Target, a c-type cytochrome from an unclassified Desulfovibrio (possibly a single domain): MPATWKKYGWAVAAFVALAAAQVHASSNNPLVGEKLYKESCMACHTEEPAGMMGASTALLVKRMHTVKAMKAPENKVAHMQKVLKTFSDQEITDIAVYLNGMR

Starting design, a 90-residue minibinder: GELRIDVFPRGPTGLSVFINPDPDPDNDLRFLYLNLRTGEVFEVPGARERYERLREVFSEEERRRALEEFLADPEARRRVLEAYRELVRQ

Predicted complex (target, then binder):
Amino acid sequence: MPATWKKYGWAVAAFVALAAAQVHASSNNPLVGEKLYKESCMACHTEEPAGMMGASTALLVKRMHTVKAMKAPENKVAHMQKVLKTFSDQEITDIAVYLNGMR
Amino acid sequence: GELRIDVFPRGPTGLSVFINPDPDPDNDLRFLYLNLRTGEVFEVPGARERYERLREVFSEEERRRALEEFLADPEARRRVLEAYRELVRQ
């Protein structure tokens, strides 16, 4: 009683599942982040923003999303929110990666 | 052809300049940042998506003022258009 095709069937199914899982892999890009920071953030936060340089990427991402989602922001925070609403989630992450890697 | 140019203010010292052919059959929109203080110009990726989000955030009046500022500045026009021509040559 040959069982070879049963073993073969399991290998094919696993292979297809793994290939599908990798279709949406993305990479964070600090070069994009630098451009976005210079374009949108630097006029207020300066070239070397001491409070953000080297900070945790996760912390920076959380801070930006908090401001982006804030209700009734005032003054400078309202302006920052206006800027952050022009970015996708990936762009916010790229900015955070850039800032995390600054010296 | 002619070029379509849309401009958005980016703080007191910057302009985000979007340029495409008119007509634009290949959907080739480019996004160039200009720093008015230093003259720095560079391409920013994701032009179409950023354009759509910027249009939602900035009013027509803000955009009109930014365009007028760009058009009134021969050096800004030269720097941005030179960068644009180099991008489309590649």

The site is mostly helical and spans two stretches of the target. The binder's strands face the first, around target Lys35, Lys38 and Glu39. Its first helix and the residues just beyond face the second, from target Lys82 through Thr86 to Glu91. All structures and outcomes here are computed rather than measured, so real binding may differ.

Each mutant carries substitutions in the binder and is compared with the baseline, the best design up to that point.

## Mutant 1: L54S

What happens when Leu54, in the binder's first helix, becomes a small, polar serine?

Prediction: The modelled interface improves, and L54S enters the baseline. Leucine rests against target Thr86, whereas serine only grazes it. Elsewhere, binder Arg10 and Phe42 gain packing against target Glu39, and binder Pro12 meets target Ala43, while hydrogen bonds from binder Ser16 and Arg50 disappear. The benefit may come from this wider resettling more than from serine itself.

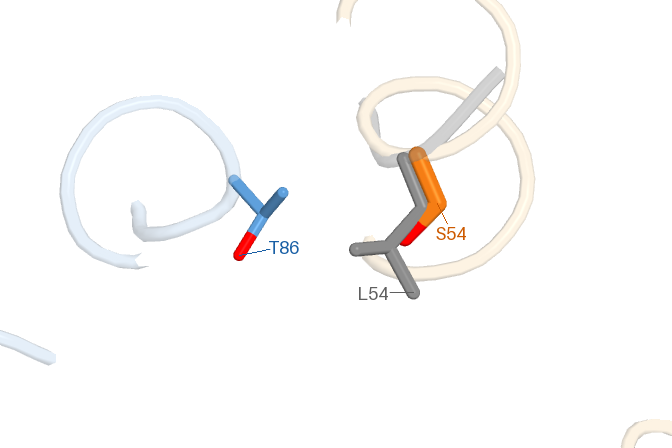
L54S beside target Thr86, with the old side chain in gray, the new one in orange and the target in blue. Only one of the repeated predictions is pictured each time, with dashes for its possible hydrogen bonds; only those that persist from model to model count as bonds in the text.

## Mutant 2: E43Q

What follows from swapping Glu43, on the binder's fourth strand, for neutral glutamine?

Prediction: The modelled interface deteriorates, so the baseline stands. The backbone hydrogen bond between this position and target Lys35 gives way to a glancing contact. The binder shifts, and its Arg10 loses a hydrogen bond to target Ser40. Glutamine has the same backbone as glutamate, so the effect is probably indirect.

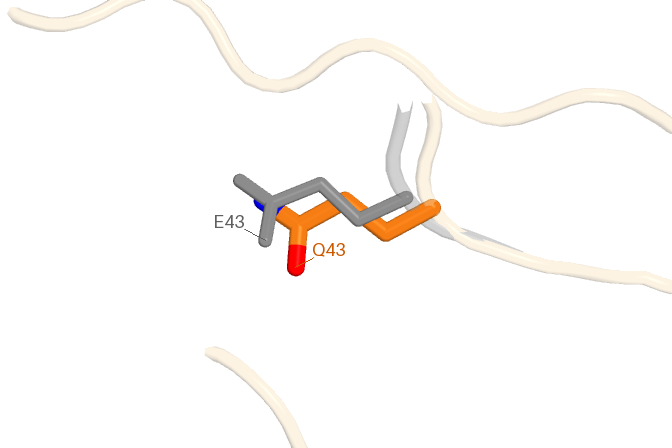
Close-up of the binder's E43Q substitution.

## Mutant 3: R53I

How does isoleucine fare in place of Arg53 in the binder's first helix?

Prediction: The modelled interface deteriorates sharply, and R53I is dropped. Arginine lies along target Thr86, Phe87 and Ser88 and forms a salt bridge with target Glu91. With isoleucine, the binder cannot be placed reliably. A short, branched hydrocarbon presumably lacks both the reach and the charge that suit this spot.

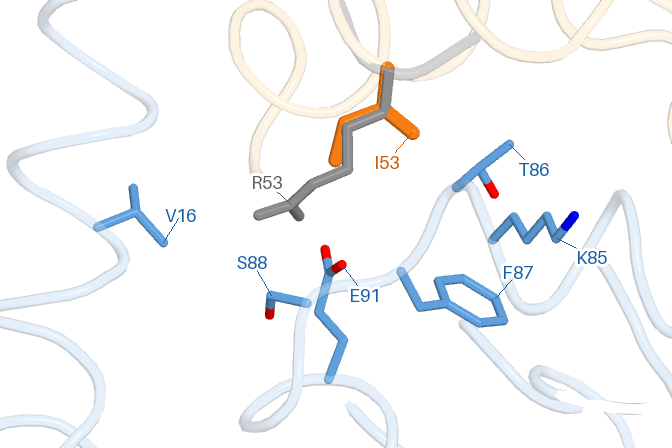
R53I with target Lys85, Thr86, Phe87, Ser88 and Glu91.

## Mutant 4: F31Y

What does adding a hydroxyl to Phe31, on the binder's third strand, do?

Prediction: It improves the modelled interface, and F31Y joins L54S in the baseline. Phenylalanine only packs against target Glu39; tyrosine keeps that packing and adds a hydrogen bond to the same residue. Offering a donor to the carboxylate without giving up the ring is the likely advantage. Binder Arg10 and Arg50 also settle against target Thr86.

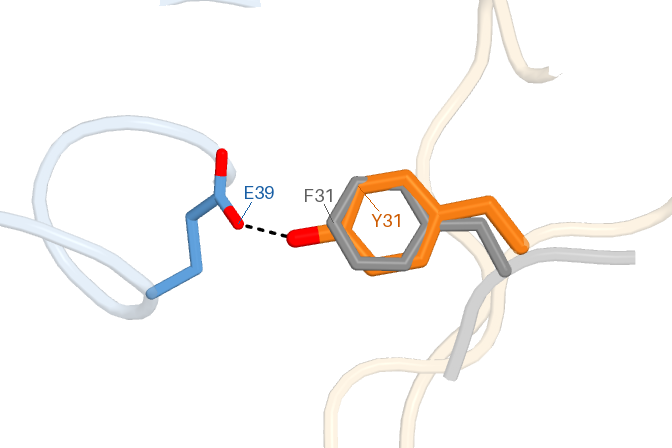
F31Y beside target Glu39.

## Mutant 5: R10E

What if the charge of Arg10, on the binder's first strand, is reversed?

Prediction: The modelled interface deteriorates greatly, and arginine stays. It forms a salt bridge with target Glu39 and hydrogen bonds with target Ser40 and Thr86, linking both stretches of the site. The mutant has no dependable docking arrangement, plausibly because glutamate cannot donate those bonds and would repel the target's carboxylate.

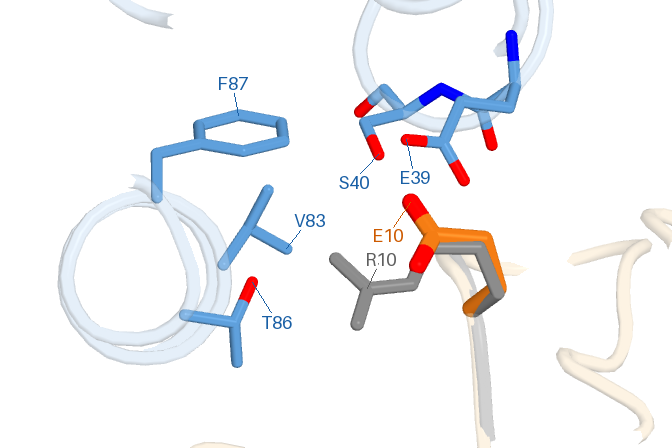
R10E among target Glu39, Ser40, Val83, Thr86 and Phe87.

## Mutant 6: N27A

What is the effect of trimming Asn27, in a binder loop, to alanine?

Prediction: The modelled interface is essentially unchanged, and N27A is not carried forward. Neither asparagine nor alanine makes lasting contact with the target, which probably explains the indifference.

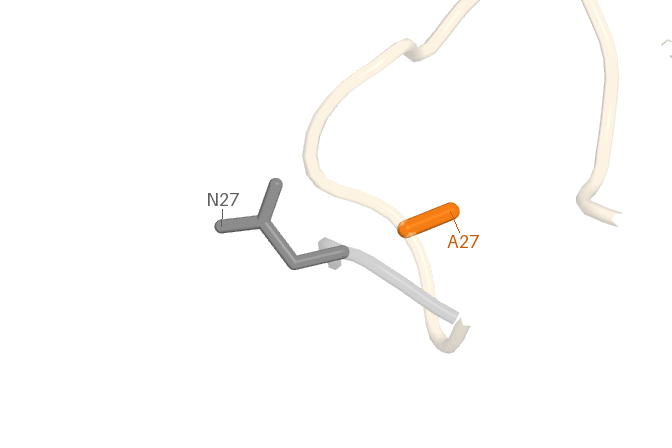
Close-up of the binder's N27A substitution.

## Mutant 7: E43Q, S54F and E86R

How do E43Q on the fourth strand, S54F in the first helix and E86R in the third helix act together?

Prediction: Together they make the modelled interface deteriorate, and the set is discarded. Binder Phe54 packs against target Thr86, which serine only brushes, but binder Gln43 loses the backbone hydrogen bond to target Lys35. Packing also lapses between binder Arg10 and target Ser40, and between binder Arg50 and target Thr86. Binder position 86 has no persistent contact before or after. No single substitution can be blamed.

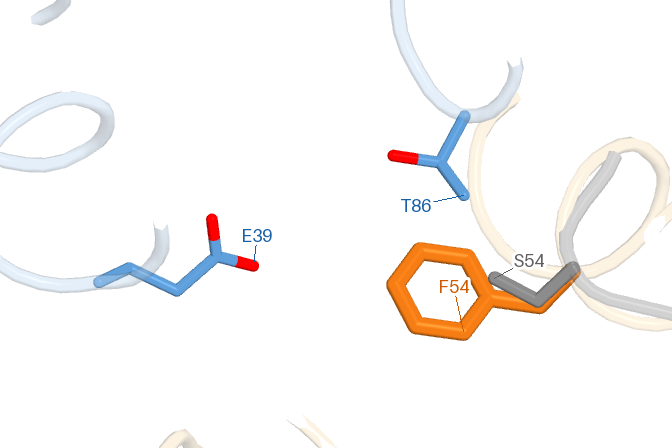
S54F with target Glu39 and Thr86.

## Mutant 8: F58P

What happens if proline replaces Phe58, in the loop after the binder's first helix?

Prediction: The modelled interface deteriorates severely, so the baseline keeps phenylalanine. Its ring lies against target Lys82, whose long side chain offers a hydrocarbon surface despite its charged tip. With proline, the binder's placement becomes uncertain. Lost packing and a constrained backbone could both contribute.

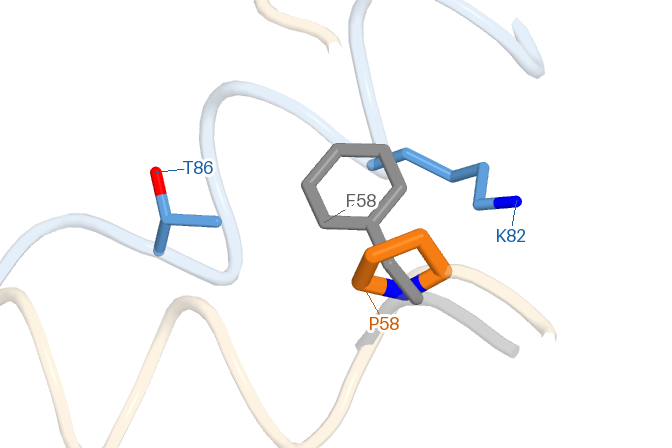
F58P near target Lys82 and Thr86.

## Mutant 9: Y31E, F42V and E69A

What comes of combining Y31E and F42V, on the third and fourth strands, with E69A in the second helix?

Prediction: A large deterioration of the modelled interface follows, and none is kept. In the baseline, binder Tyr31 hydrogen-bonds to target Glu39, binder Phe42 spreads over target Lys35, Lys38 and Glu39, and binder Glu69 has no regular target partner. The mutant yields no trustworthy complex. An acid facing target Glu39 and the removal of both rings are likely causes, though their shares cannot be separated.

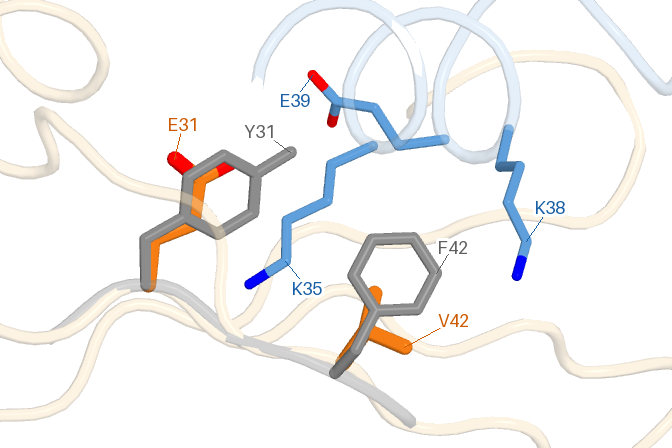
F42V and Y31E with target Lys35, Lys38 and Glu39.

## Mutant 10: E40A, F42I and E62D

How does the binder respond to E40A and F42I on its fourth strand, plus E62D in its second helix?

Prediction: Its modelled interface deteriorates markedly, leaving the baseline as it is. Binder Glu40 and Glu62 form salt bridges with target Lys38 and Lys82 respectively, and binder Phe42 supplies aromatic packing. Alanine removes a charge, aspartate shortens a reach and isoleucine replaces a flat ring with a branched chain. Any of these might explain why no convincing binding mode emerges.

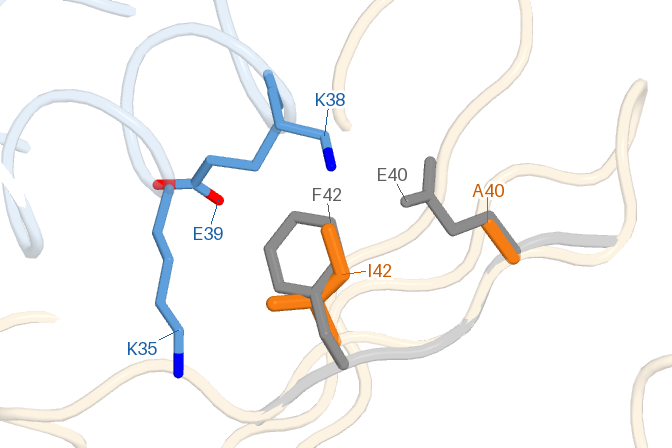
F42I and E40A with target Lys35, Lys38 and Glu39.

## Mutant 11: L29P, E43Q and S54F

What results when the loop substitution L29P accompanies E43Q and S54F?

Prediction: The modelled interface improves, and all three enter the baseline alongside F31Y. Binder Gln43 here retains the backbone hydrogen bond to target Lys35, binder Phe54 sits against target Thr86, and binder Val44 gains contact with target Leu36. Binder Arg10, Pro12 and Tyr31 each give up some packing.

This mutant differs from mutant 7 only in carrying L29P instead of E86R, and neither position contacts the target consistently. Proline may stiffen its loop usefully, or E86R may be harmful; the contacts do not decide between these readings.

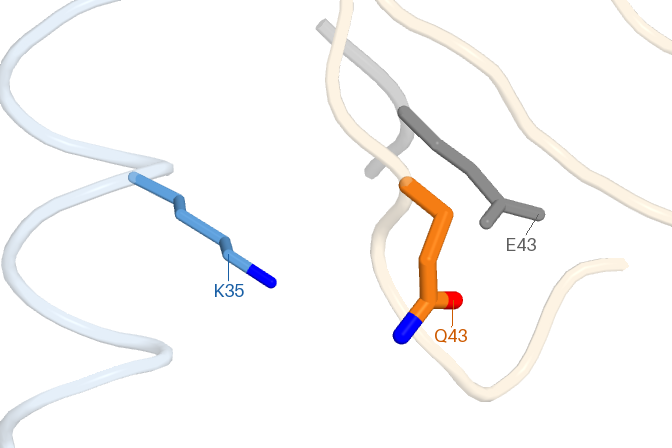
E43Q beside target Lys35.

## Mutant 12: R53G

What if binder Arg53 loses its side chain altogether?

Prediction: The modelled interface deteriorates drastically, and R53G is rejected. Arginine hydrogen-bonds to the backbone of target Thr86, lies along the adjoining loop and pairs with target Glu91. Glycine leaves the binder without a credible position. It may also loosen the helix, but the similar result with isoleucine points to the missing arginine contacts.

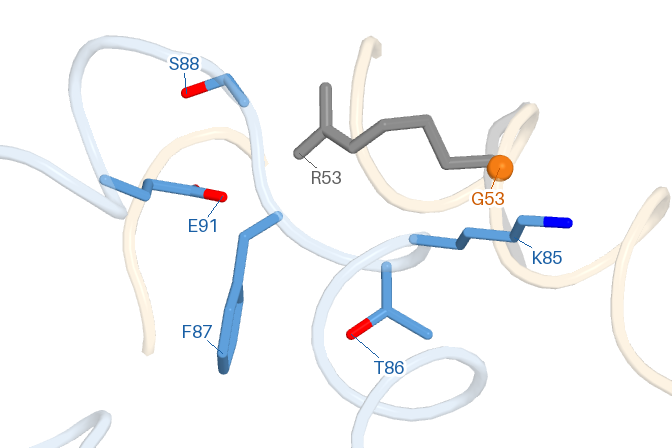
R53G with target Lys85, Thr86, Phe87, Ser88 and Glu91.

## Mutant 13: Y33F

What does removing the hydroxyl from Tyr33, on the binder's third strand, do?

Prediction: The modelled interface deteriorates steeply, so tyrosine remains. Either ring packs against target Glu39. Binder Val44 and Pro45 lose their contacts with target Leu36 and Val32, while binder Tyr31 and Phe42 gain some packing. The hydroxyl has no evident hydrogen bond to the target, and these contacts do not readily explain so large an effect.

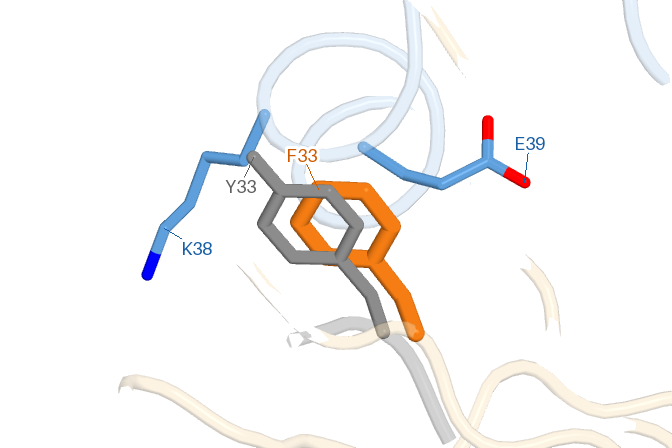
Y33F near target Lys38 and Glu39.

## Mutant 14: F42E

How does glutamate fare in place of Phe42 on the binder's fourth strand?

Prediction: The modelled interface deteriorates heavily, and F42E is set aside. The ring covers target Lys35 and Glu39, whereas the mutant cannot be docked with any certainty. Glutamate could in principle pair with the lysine, but it sacrifices a broad packing surface and may repel the target's acid. Every mutant lacking this ring does poorly, and this one isolates the position.

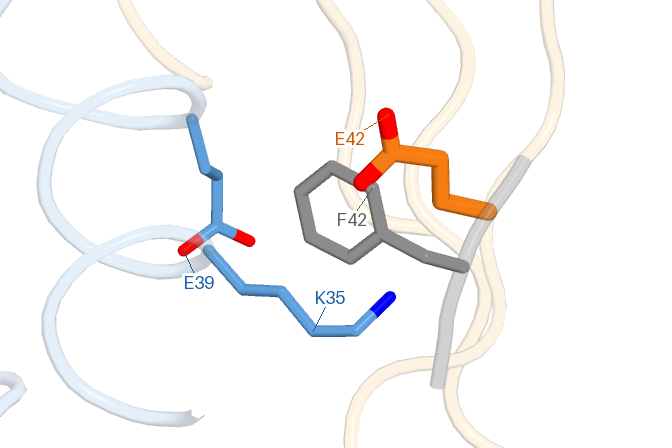
F42E with target Lys35 and Glu39.

## Mutant 15: E40P, R53Y and V57Y

What is the joint effect of E40P on the fourth strand and R53Y and V57Y in the first helix?

Prediction: The result is a major deterioration of the modelled interface, and the baseline holds. Binder Glu40 and Arg53 normally pair with target Lys38 and Glu91, and binder Val57 nestles among target Lys82, Lys85 and Thr86. No reliable arrangement survives. Lost salt bridges, a strand distorted by proline and crowding by tyrosine are all possible causes.

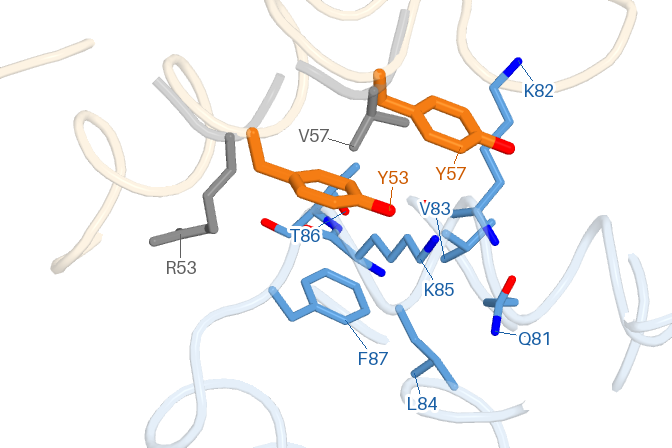
R53Y and V57Y along target residues Gln81 to Phe87.

## Mutant 16: F58D

What happens when the binder's loop residue Phe58 becomes aspartate?

Prediction: The modelled interface deteriorates strongly, and F58D is not adopted. Packing against target Lys82 disappears, aspartate finds no stable partner despite its complementary charge, and the binder shifts. Together with F58P, this suggests that the ring's nonpolar surface is what counts here.

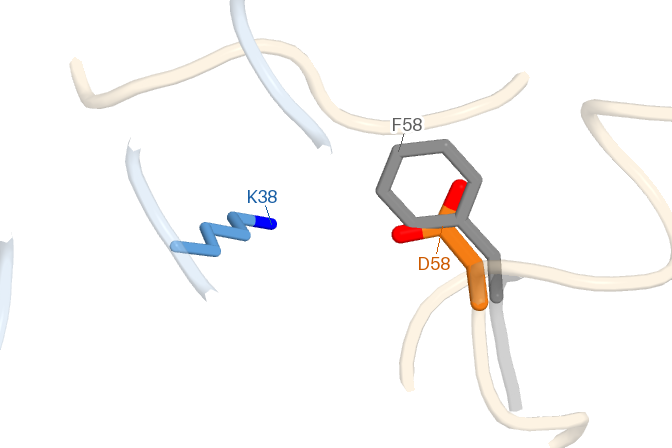
F58D with target Lys38.

## Mutant 17: F54A

What follows from reducing Phe54, in the binder's first helix, to alanine?

Prediction: The modelled interface deteriorates by a wide margin, and phenylalanine is retained. Alanine scarcely reaches target Thr86, and the binder moves. It loses the hydrogen bond from its Arg10 to target Ser40, the salt bridge from its Glu40 to target Lys38, and packing on target Val32. New contacts, including a backbone hydrogen bond between binder Gly11 and target His79, apparently do not compensate. Size alone is no explanation, since serine outperforms leucine in mutant 1; polarity or the surrounding substitutions may matter.

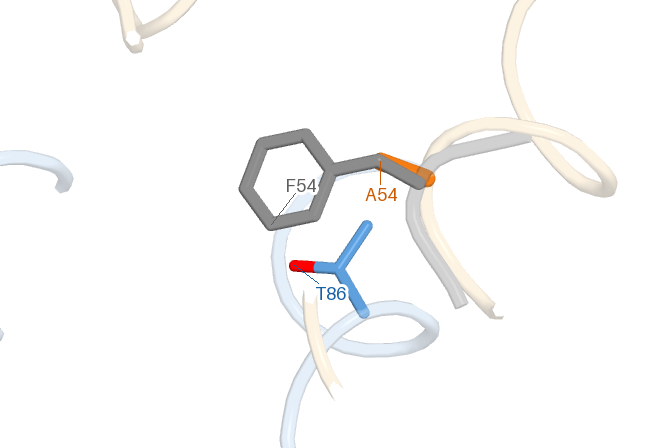
F54A beside target Thr86.

## The resulting design

The best design is mutant 11, which carries L29P, F31Y, E43Q and L54F relative to the start. Its modelled interface is greatly improved over the starting one and is predicted with confidence.

Final sequence: GELRIDVFPRGPTGLSVFINPDPDPDNDPRYLYLNLRTGEVFQVPGARERYERFREVFSEEERRRALEEFLADPEARRRVLEAYRELVRQ

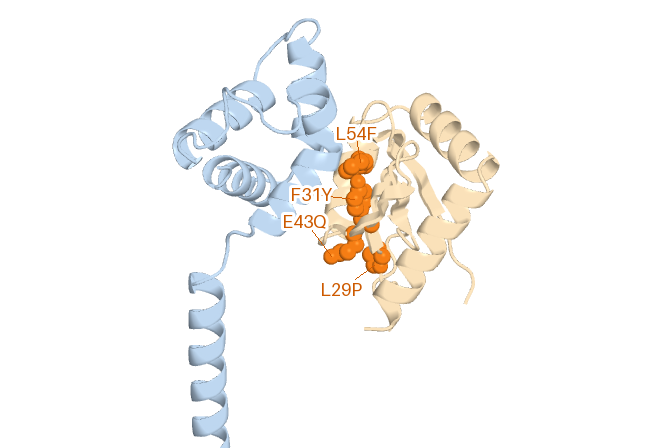
The whole final complex, with the target in pale blue, the binder in pale orange and the side chains that differ from the start as orange spheres.

## What this target wants

The predictions favor surrounding target Glu39 with positive charge, hydrogen-bond donors and aromatic rings. On the binder, that means arginine at position 10, tyrosine over phenylalanine at 31 and 33, and phenylalanine at 42. Binder Arg50 also pairs with target Glu39 and Glu91, though no mutant tests it.

Along the target's other stretch, they favor the long, charged binder Arg53 reaching target Glu91, and the ring of binder Phe58 against target Lys82. Binder Phe54 suits target Thr86 in the final design, but results at binder positions 54 and 43 appear to depend on context. Compact Val57 and the lysine-pairing Glu40 and Glu62 also belong to the binder's interface; they are changed only in combinations, so their individual worth is uncertain.

The predictions disfavor acids at binder positions 10, 42 and 58, even where a target lysine is close, as well as proline at 58 and the loss of arginine at 53. Beside target Lys35 and Lys82, keeping aromatic packing is expected to serve better than trading it for an opposite charge.